# Nanobody side chains at a helical site on DksA

The target was the RNA polymerase-binding transcription factor DksA from Micrococcaceae, possibly a single domain of it.

Target sequence: MSDALDVGSTAATADKGMYRQLLEEKIAEARLQIDRLTADIHEATLAAHDIPADDEHDPEGSTLTLERAREVALLDGTEKSLAELLEAEDRLEKGTYGTCENCGREIPRERLEVRPEARFCVQCASARRR

Starting nanobody (VHH): DVQLQASGGGSVQAGGSLRLSCVASQNLSNAALLGWYRQVPGSQRERVALITSGLPLYAGSVEGRFTISRDNAKNSIYLQMNNLKPEDSAVYYCRAIGGGDYWGQGTQVTVSS

This is the structural model for those sequences.
């Protein structure tokens, strides 16, 4: 029925399309960040191999070790973010997107526009460690 | 859902080699991240090797000794481990991030002096 186009089906399609685009943009950003971090960690790792690390007073070796540790931690966070975004994309395709997995209520649009990977409403998320 | 089956672990003396395999139930060509991780009891799982956009990343402790590779025709990821050391002993897990975050069941590697 052509008349269905002037009802909620158009609005529902627009909302799903918006979230898909937002998720795809954030996924692309996460993939790019992973590439940058892996290149930076690789460069830092090679530089550390060229500097003797057995000297307890080697500040260059200590600085590269700290920089590599920071980049590894950032990579860990980015991997987690990527996984959450891809899981949200799966929920969008399965039709379970936007429902709080703890209380069952709808997650507000304004929250999903900022955190499209969100699984919980603000109240339930606050009650958890993350 | 993707299932990952890891294999190839075992016991080997220091200096030896092992090749780990991970077979996926679905095509891995579009995976955002493929990798190997390892865990010693009581510690957090650590990243060993990754493939992303084609540049592999290795943990510093395994650089030059381990090689990650993929065979898309076989839906498989490999970890070639050479010049193994006792500190490489751990359970090794493969991982794929694609349509979700998937982990293999793990395969034990034990390196004795």
């Amino acid at each position: 029925m052509s008349d269905a186009l002037d009802v909620g089906s158009t609005a529902a399609t627009a909302d799903k399309g918006m979230y898909r685009q937002l998720l795809e943009e954030k996924i692309a950003e996460a993939r790019l960040q992973i590439d940058r971090l892996t290149a930076d960690i690789h460069e830092a790792t090679l530089a550390a191999h060229d500097i003797p690390a057995d000297d307890e007073h080697d500040p260059e070796g200590s600085t590269l070790t700290l920089e590599r540790a920071r980049e590894v931690a950032l990579l860990d966070g980015t991997e987690k973010s990527l996984a959450e975004l891809l899981e949200a994309e799966d929920r969008l395709e399965k039709g379970t997107y936007g429902t709080c997995e703890n209380c069952g209520r709808e997650i507000p649009r304004e929250r999903l526009e900022v955190r499209p990977e969100a699984r919980f409403c603000v109240q339930c998320a606050s009650a958890r460690r993350r | 859902d993707v299932q990952l089956q890891a294999s190839g672990g075992g016991s080997v003396q220091a200096g030896g080699s092992l090749r780990l395999s991970c077979v996926a139930s679905q095509n891995l060509s579009n995976a955002a991240l493929l990798g190997w991780y390892r865990q010693v009891p009581g510690s957090q799982r650590e990243r060993v090797a990754l493939i992303t956009s084609g540049l592999p990343l290795y943990a510093g402790s395994v650089e030059g000794r381990f090689t990650i590779s993929r065979d898309n025709a076989k839906n498989s990821i490999y970890l070639q481990m050479n010049n193994l050391k006792p500190e490489d002993s751990a359970v090794y897990y493969c991982r794929a991030i694609g349509g979700g975050d998937y982990w293999g069941q793990g395969t034990q590697v034990t390196v004795s002096s």

The site lay on target helices spanning roughly R31 to H49 and V72 to K94, where acidic D35, D76 and E79 mixed with hydrophobic I34, L75, L82 and L86. The starting binder set CDR2 against the first stretch and CDR3 against the second, with CDR1 touching both. Numbering is sequential along each chain and follows no antibody scheme.

All structures and binding outcomes here were computed, and none was checked by experiment.

## 1. G100→N

Binder G100, in CDR3, only grazed target L86 and E87. The G100→N variant was predicted to keep about the same affinity, so the starting design remained the running best. Asparagine brushed the same residues and target D90, probably too lightly to matter.

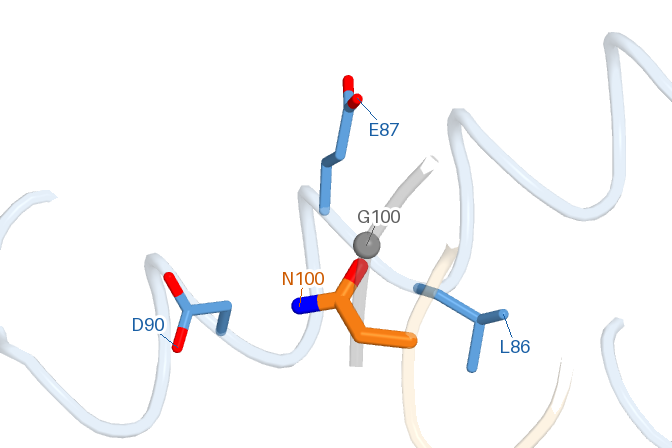
G100→N near target L86, E87 and D90, with the old side chain gray, the new one orange and target residues blue. These views use one predicted model apiece and draw its polar contacts as dashes; a bond that most other predictions lack is treated as absent in the text.

## 2. L33→Q

Binder L33, in CDR1, lay against target E79. Once L33→Q was made, the modelled interaction was severely undermined, and the swap was dropped. No reliable bound arrangement emerged. Leucine may have sheltered the polar bonds around target E79 from water in a way glutamine could not.

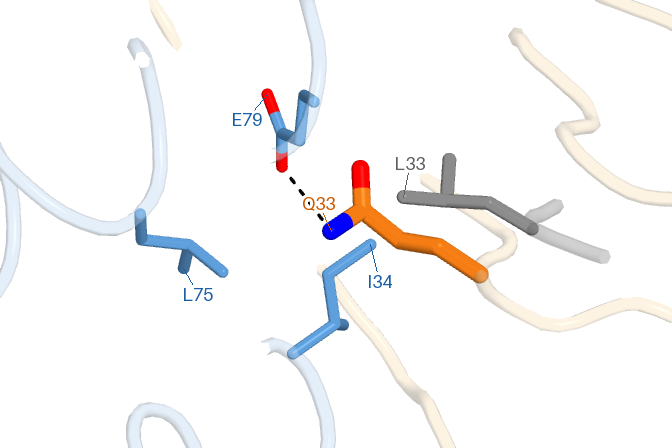
L33→Q with target I34, L75 and E79.

## 3. R95→H

Binder R95, in CDR3, formed a salt bridge with target E79. For R95→H, predicted binding was sharply down, and arginine stayed. The variant could not be placed on the target with confidence. Histidine is shorter and mostly neutral, so it probably could not sustain the bridge.

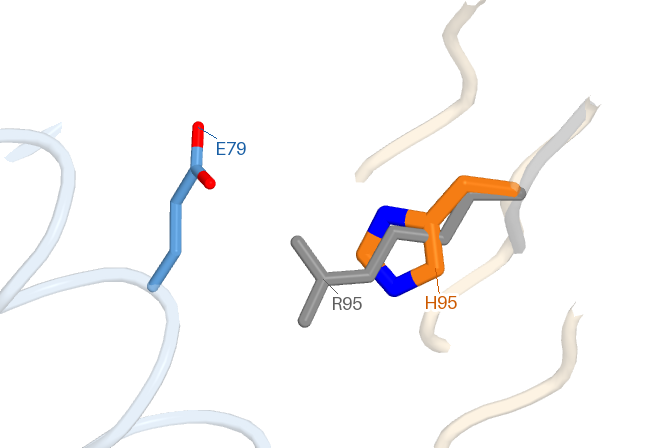
R95→H laid onto the earlier design's pose, beside target E79.

## 4. D101→E

Binder D101, in CDR3, rested on target A83. After D101→E, the binder was expected to bind much as before, and the running best stood. Glutamate still met target A83, suggesting that extra length with the same charge offered little.

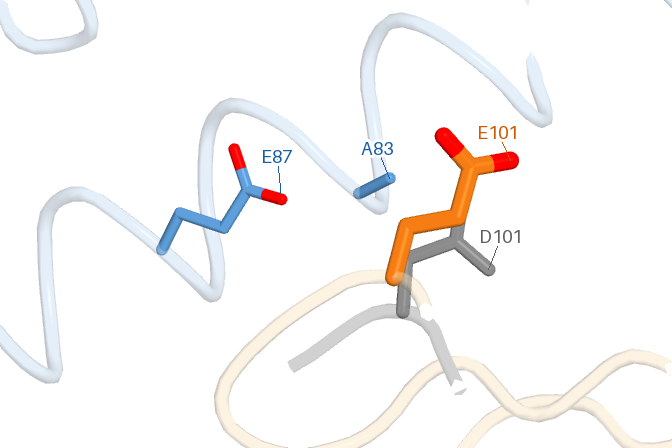
D101→E with target A83 and E87.

## 5. A32→E

Binder A32, in CDR1, sat against target R31 and L82. With A32→E in the sequence, computed affinity was lower, and alanine was retained. The binding geometry became uncertain. Glutamate could in principle pair with target R31, but its bulk or the nearby target acids may have outweighed that.

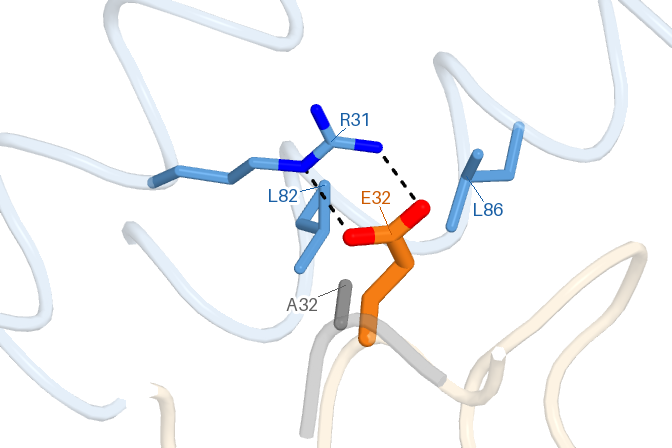
A32→E with target R31, L82 and L86.

## 6. D101→N

This swap removed the charge from binder D101, which touched target A83. The D101→N variant gained predicted affinity and became the running best.

Asparagine kept that contact. Elsewhere, binder T52 gained a hydrogen bond to target T38 and binder E63 a salt bridge to target R68, while binder I97 left target A83. Less repulsion near target E87 may have helped, though the distant changes could also have contributed.

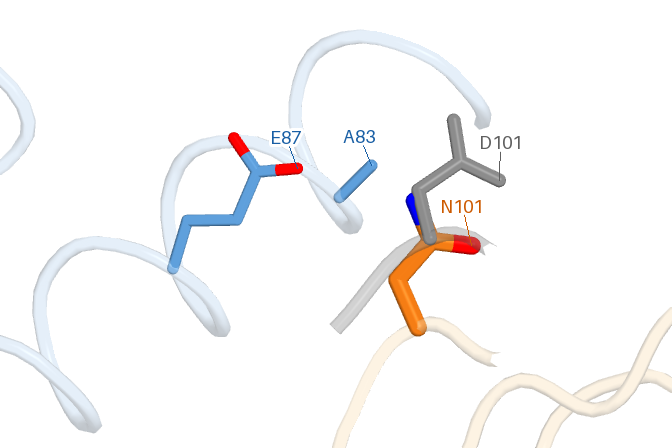
D101→N with target A83 and E87.

## 7. P56→S

Binder P56, in CDR2, made only glancing contact with target H42. After P56→S, the binder was predicted to bind tighter, and the swap joined N101 in the running best. Serine had no lasting target contact, but neighbouring binder L55 now reached target T38. Removing proline's backbone constraint may have let the loop settle against the helix.

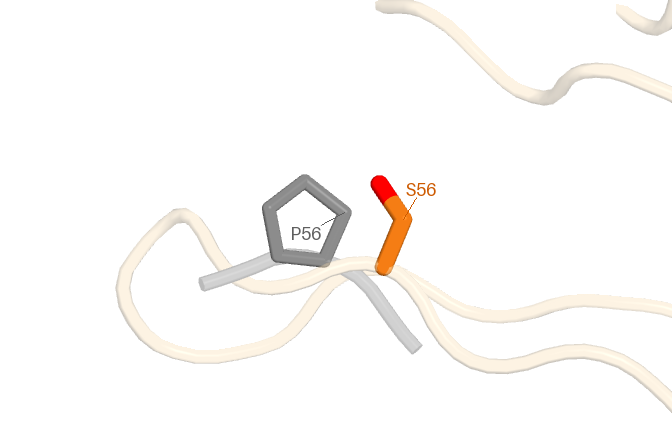
P56→S, with no target residue close enough to be drawn.

## 8. T52→G

Binder T52, in CDR2, pressed against target I34 and T38 and hydrogen-bonded to the latter. Once T52→G was made, the computed interaction was greatly weakened, so threonine stayed.

Glycine held no stable contact. Binder L55 lost target T38, although binder L33 picked up target I34. The swap probably cost both packing and hydrogen bonding, and may also have loosened the loop.

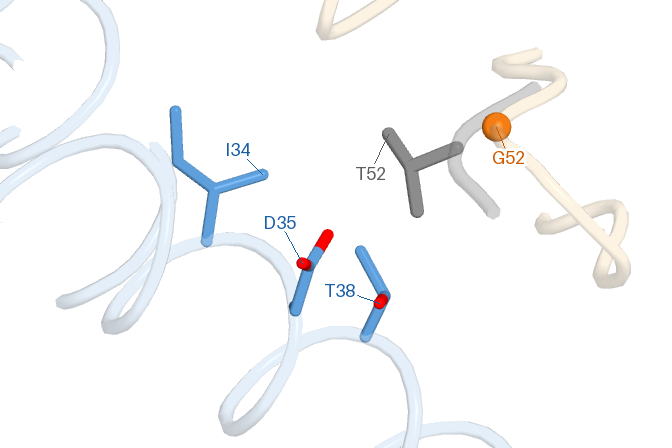
T52→G with target I34, D35 and T38.

## 9. G98→N

Binder G98, in CDR3, skimmed target R31 and L86. The prediction for G98→N was that binding went down, and the swap was set aside. Asparagine found no steady partner. The contacts did not explain the loss, though the loop may need backbone angles that glycine adopts most easily.

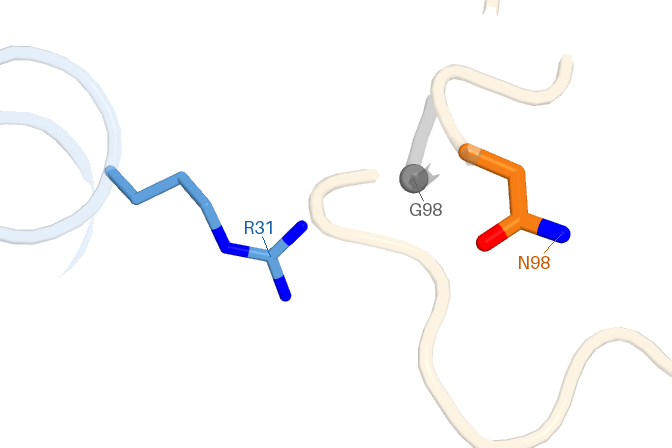
G98→N near target R31.

## 10. I97→L

In the running best, binder I97 of CDR3 leaned on target L82. With I97→L in the sequence, predicted affinity was higher, and the swap was carried forward with S56 and N101.

Leucine contacted target E79, L82, A83 and L86, along successive helical turns. The two side chains have the same size and similar hydrophobicity, so the gain probably came from shape: branching farther from the backbone seemed to fit this patch better.

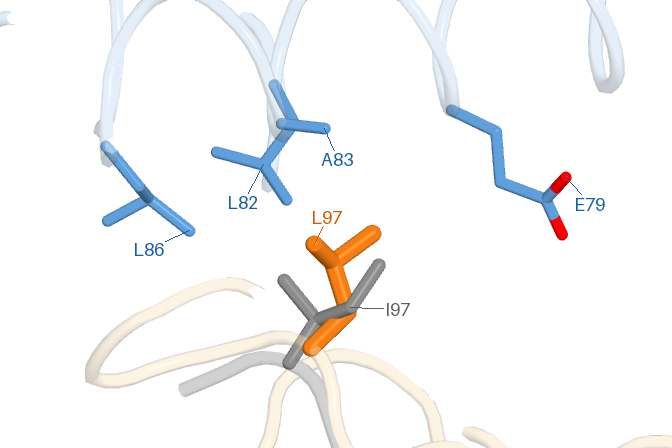
I97→L with target E79, L82, A83 and L86.

## 11. A32→Q

Binder A32 now rested against target R31. The A32→Q variant lost predicted affinity and was not kept.

Glutamine hydrogen-bonded to target R31 and D35 and lay against target R31 and L82. Binder S53 gained packing with target D35. A backbone hydrogen bond to target R31 appeared at binder G98 and vanished at binder N30, and binder L55 lost target A39. The added bonds may not have repaid the cost of fitting a larger residue here, which would also agree with A32→E.

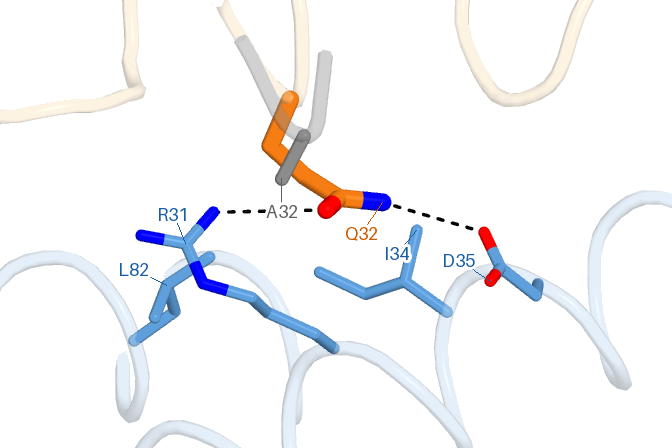
A32→Q with target R31, I34, D35 and L82.

## 12. L55→S

Binder L55, in CDR2, covered target T38, A39 and H42. Once L55→S was made, the modelled interaction was roughly preserved, and the running best kept leucine.

Serine touched only target T38, and binder T52 lost its packing with target I34. Binder D1 also no longer sat near the like charge of target D90. That relief may have offset the lost packing, or the leucine contacts may have been worth little.

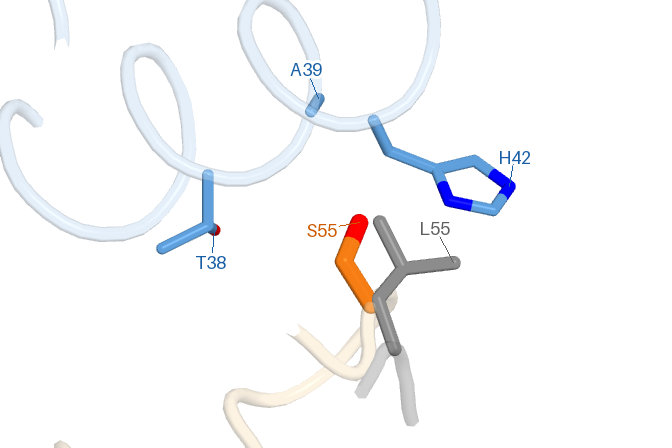
L55→S with target T38, A39 and H42.

## 13. N101→M

By this stage, binder N101 touched target A83 and E87 and hydrogen-bonded to the latter. For N101→M, computed binding was down, and asparagine stayed. Methionine lay against target L86 and E87 without the hydrogen bond, and binder D1 was no longer close to target D90. A long nonpolar side chain probably suited this acidic edge less well than the polar ones did.

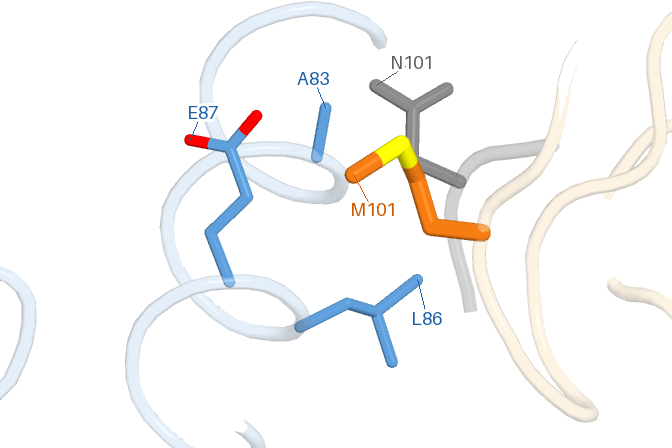
N101→M with target A83, L86 and E87.

## 14. L57→F

Binder L57, in CDR2, nestled against target T38, I41 and H42. After L57→F, the binder was expected to bind more loosely, and the swap was discarded. Phenylalanine kept target I41 and reached V72 but gave up T38 and H42. The rigid ring probably could not occupy the space that leucine filled.

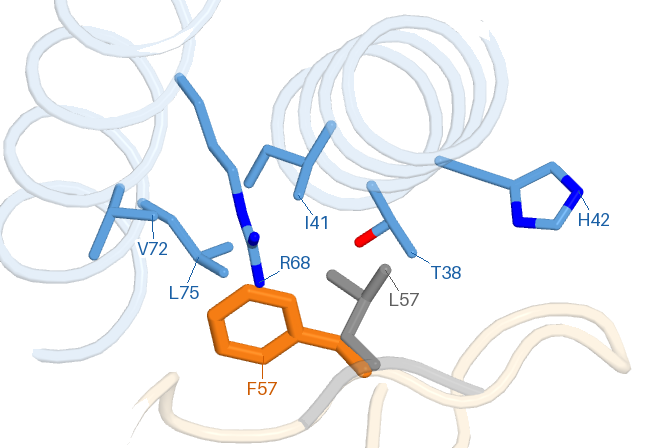
L57→F with target T38, I41, H42, R68, V72 and L75.

## 15. N101→D

This swap restored the starting aspartate in place of binder N101, which touched target A83 and hydrogen-bonded to target E87. With N101→D in the sequence, predicted affinity was about unchanged, and the running best kept asparagine.

Aspartate still met target A83 but lost the hydrogen bond and put a negative charge near target E87. Meanwhile, the like-charge approach of binder D1 to target D90 disappeared, perhaps compensating. Asparagine's advantage in variant 6 therefore seemed to depend on the surrounding sequence.

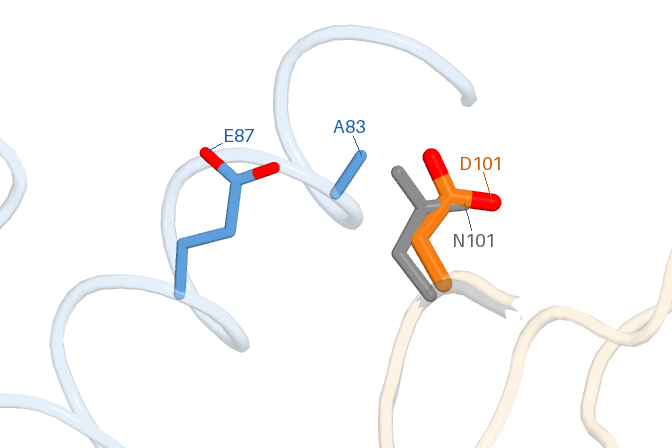
N101→D with target A83 and E87.

## 16. G98→L

Binder G98 had only faint contact with target R31 and L86. The G98→L variant was predicted to lose affinity, and glycine was retained. Leucine scarcely reached target L86, adding no real packing. Since polar and hydrophobic replacements both fared worse, glycine's small size or flexibility was probably what mattered.

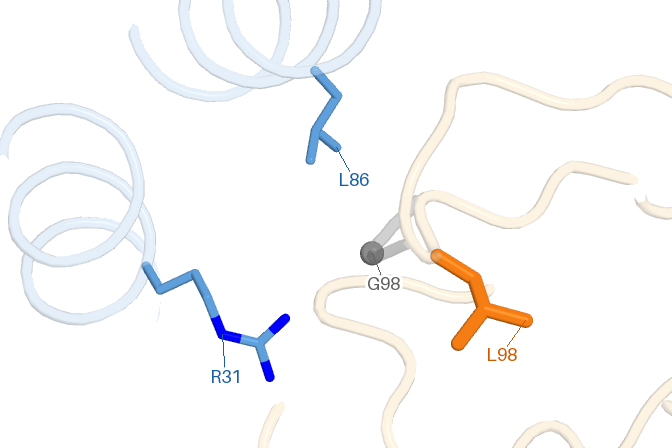
G98→L with target R31 and L86.

## The final design

The best design overall carried P56→S, I97→L and D101→N. Its predicted binding was far better than that of the start, and its modelled interface was moderately confident.

Final sequence: DVQLQASGGGSVQAGGSLRLSCVASQNLSNAALLGWYRQVPGSQRERVALITSGLSLYAGSVEGRFTISRDNAKNSIYLQMNNLKPEDSAVYYCRALGGGNYWGQGTQVTVSS

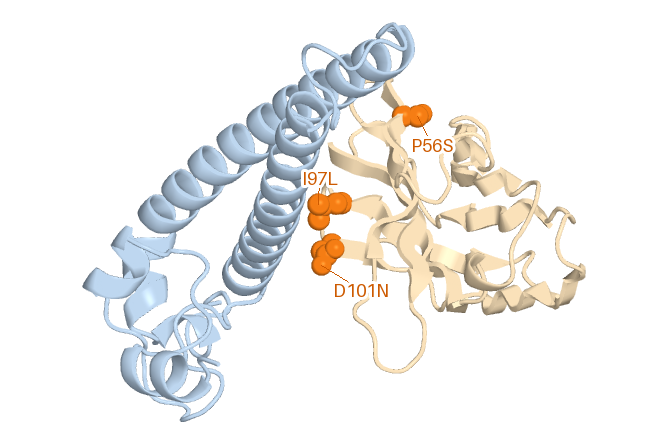
The whole final complex, with the target pale blue, the binder pale orange and side chains that differ from the start as orange spheres.

## What this target wants from a binder

The predictions favored a well-partnered target E79: a salt bridge from binder R95, with nonpolar L33 alongside. In the binder framework, Y37 hydrogen-bonded to that glutamate and R47 formed salt bridges with target D76 and E79, though neither was varied. Next to this cluster, leucine was preferred to isoleucine at binder position 97, against target L82, A83 and L86.

On the other helix, the predictions favored binder T52, which combined packing with a hydrogen bond to target D35 or T38, and leucine over phenylalanine at binder position 57. Serine was preferred to proline at binder position 56, while position 55 tolerated leucine or serine. At binder position 101, polar side chains fared best, with asparagine matching or beating aspartate.

The binder changes to avoid, by these predictions, were above all histidine for R95, glutamine for L33 and glycine for T52. Methionine at position 101 and larger side chains at A32 or G98 were also disfavored, even where they brought new contacts.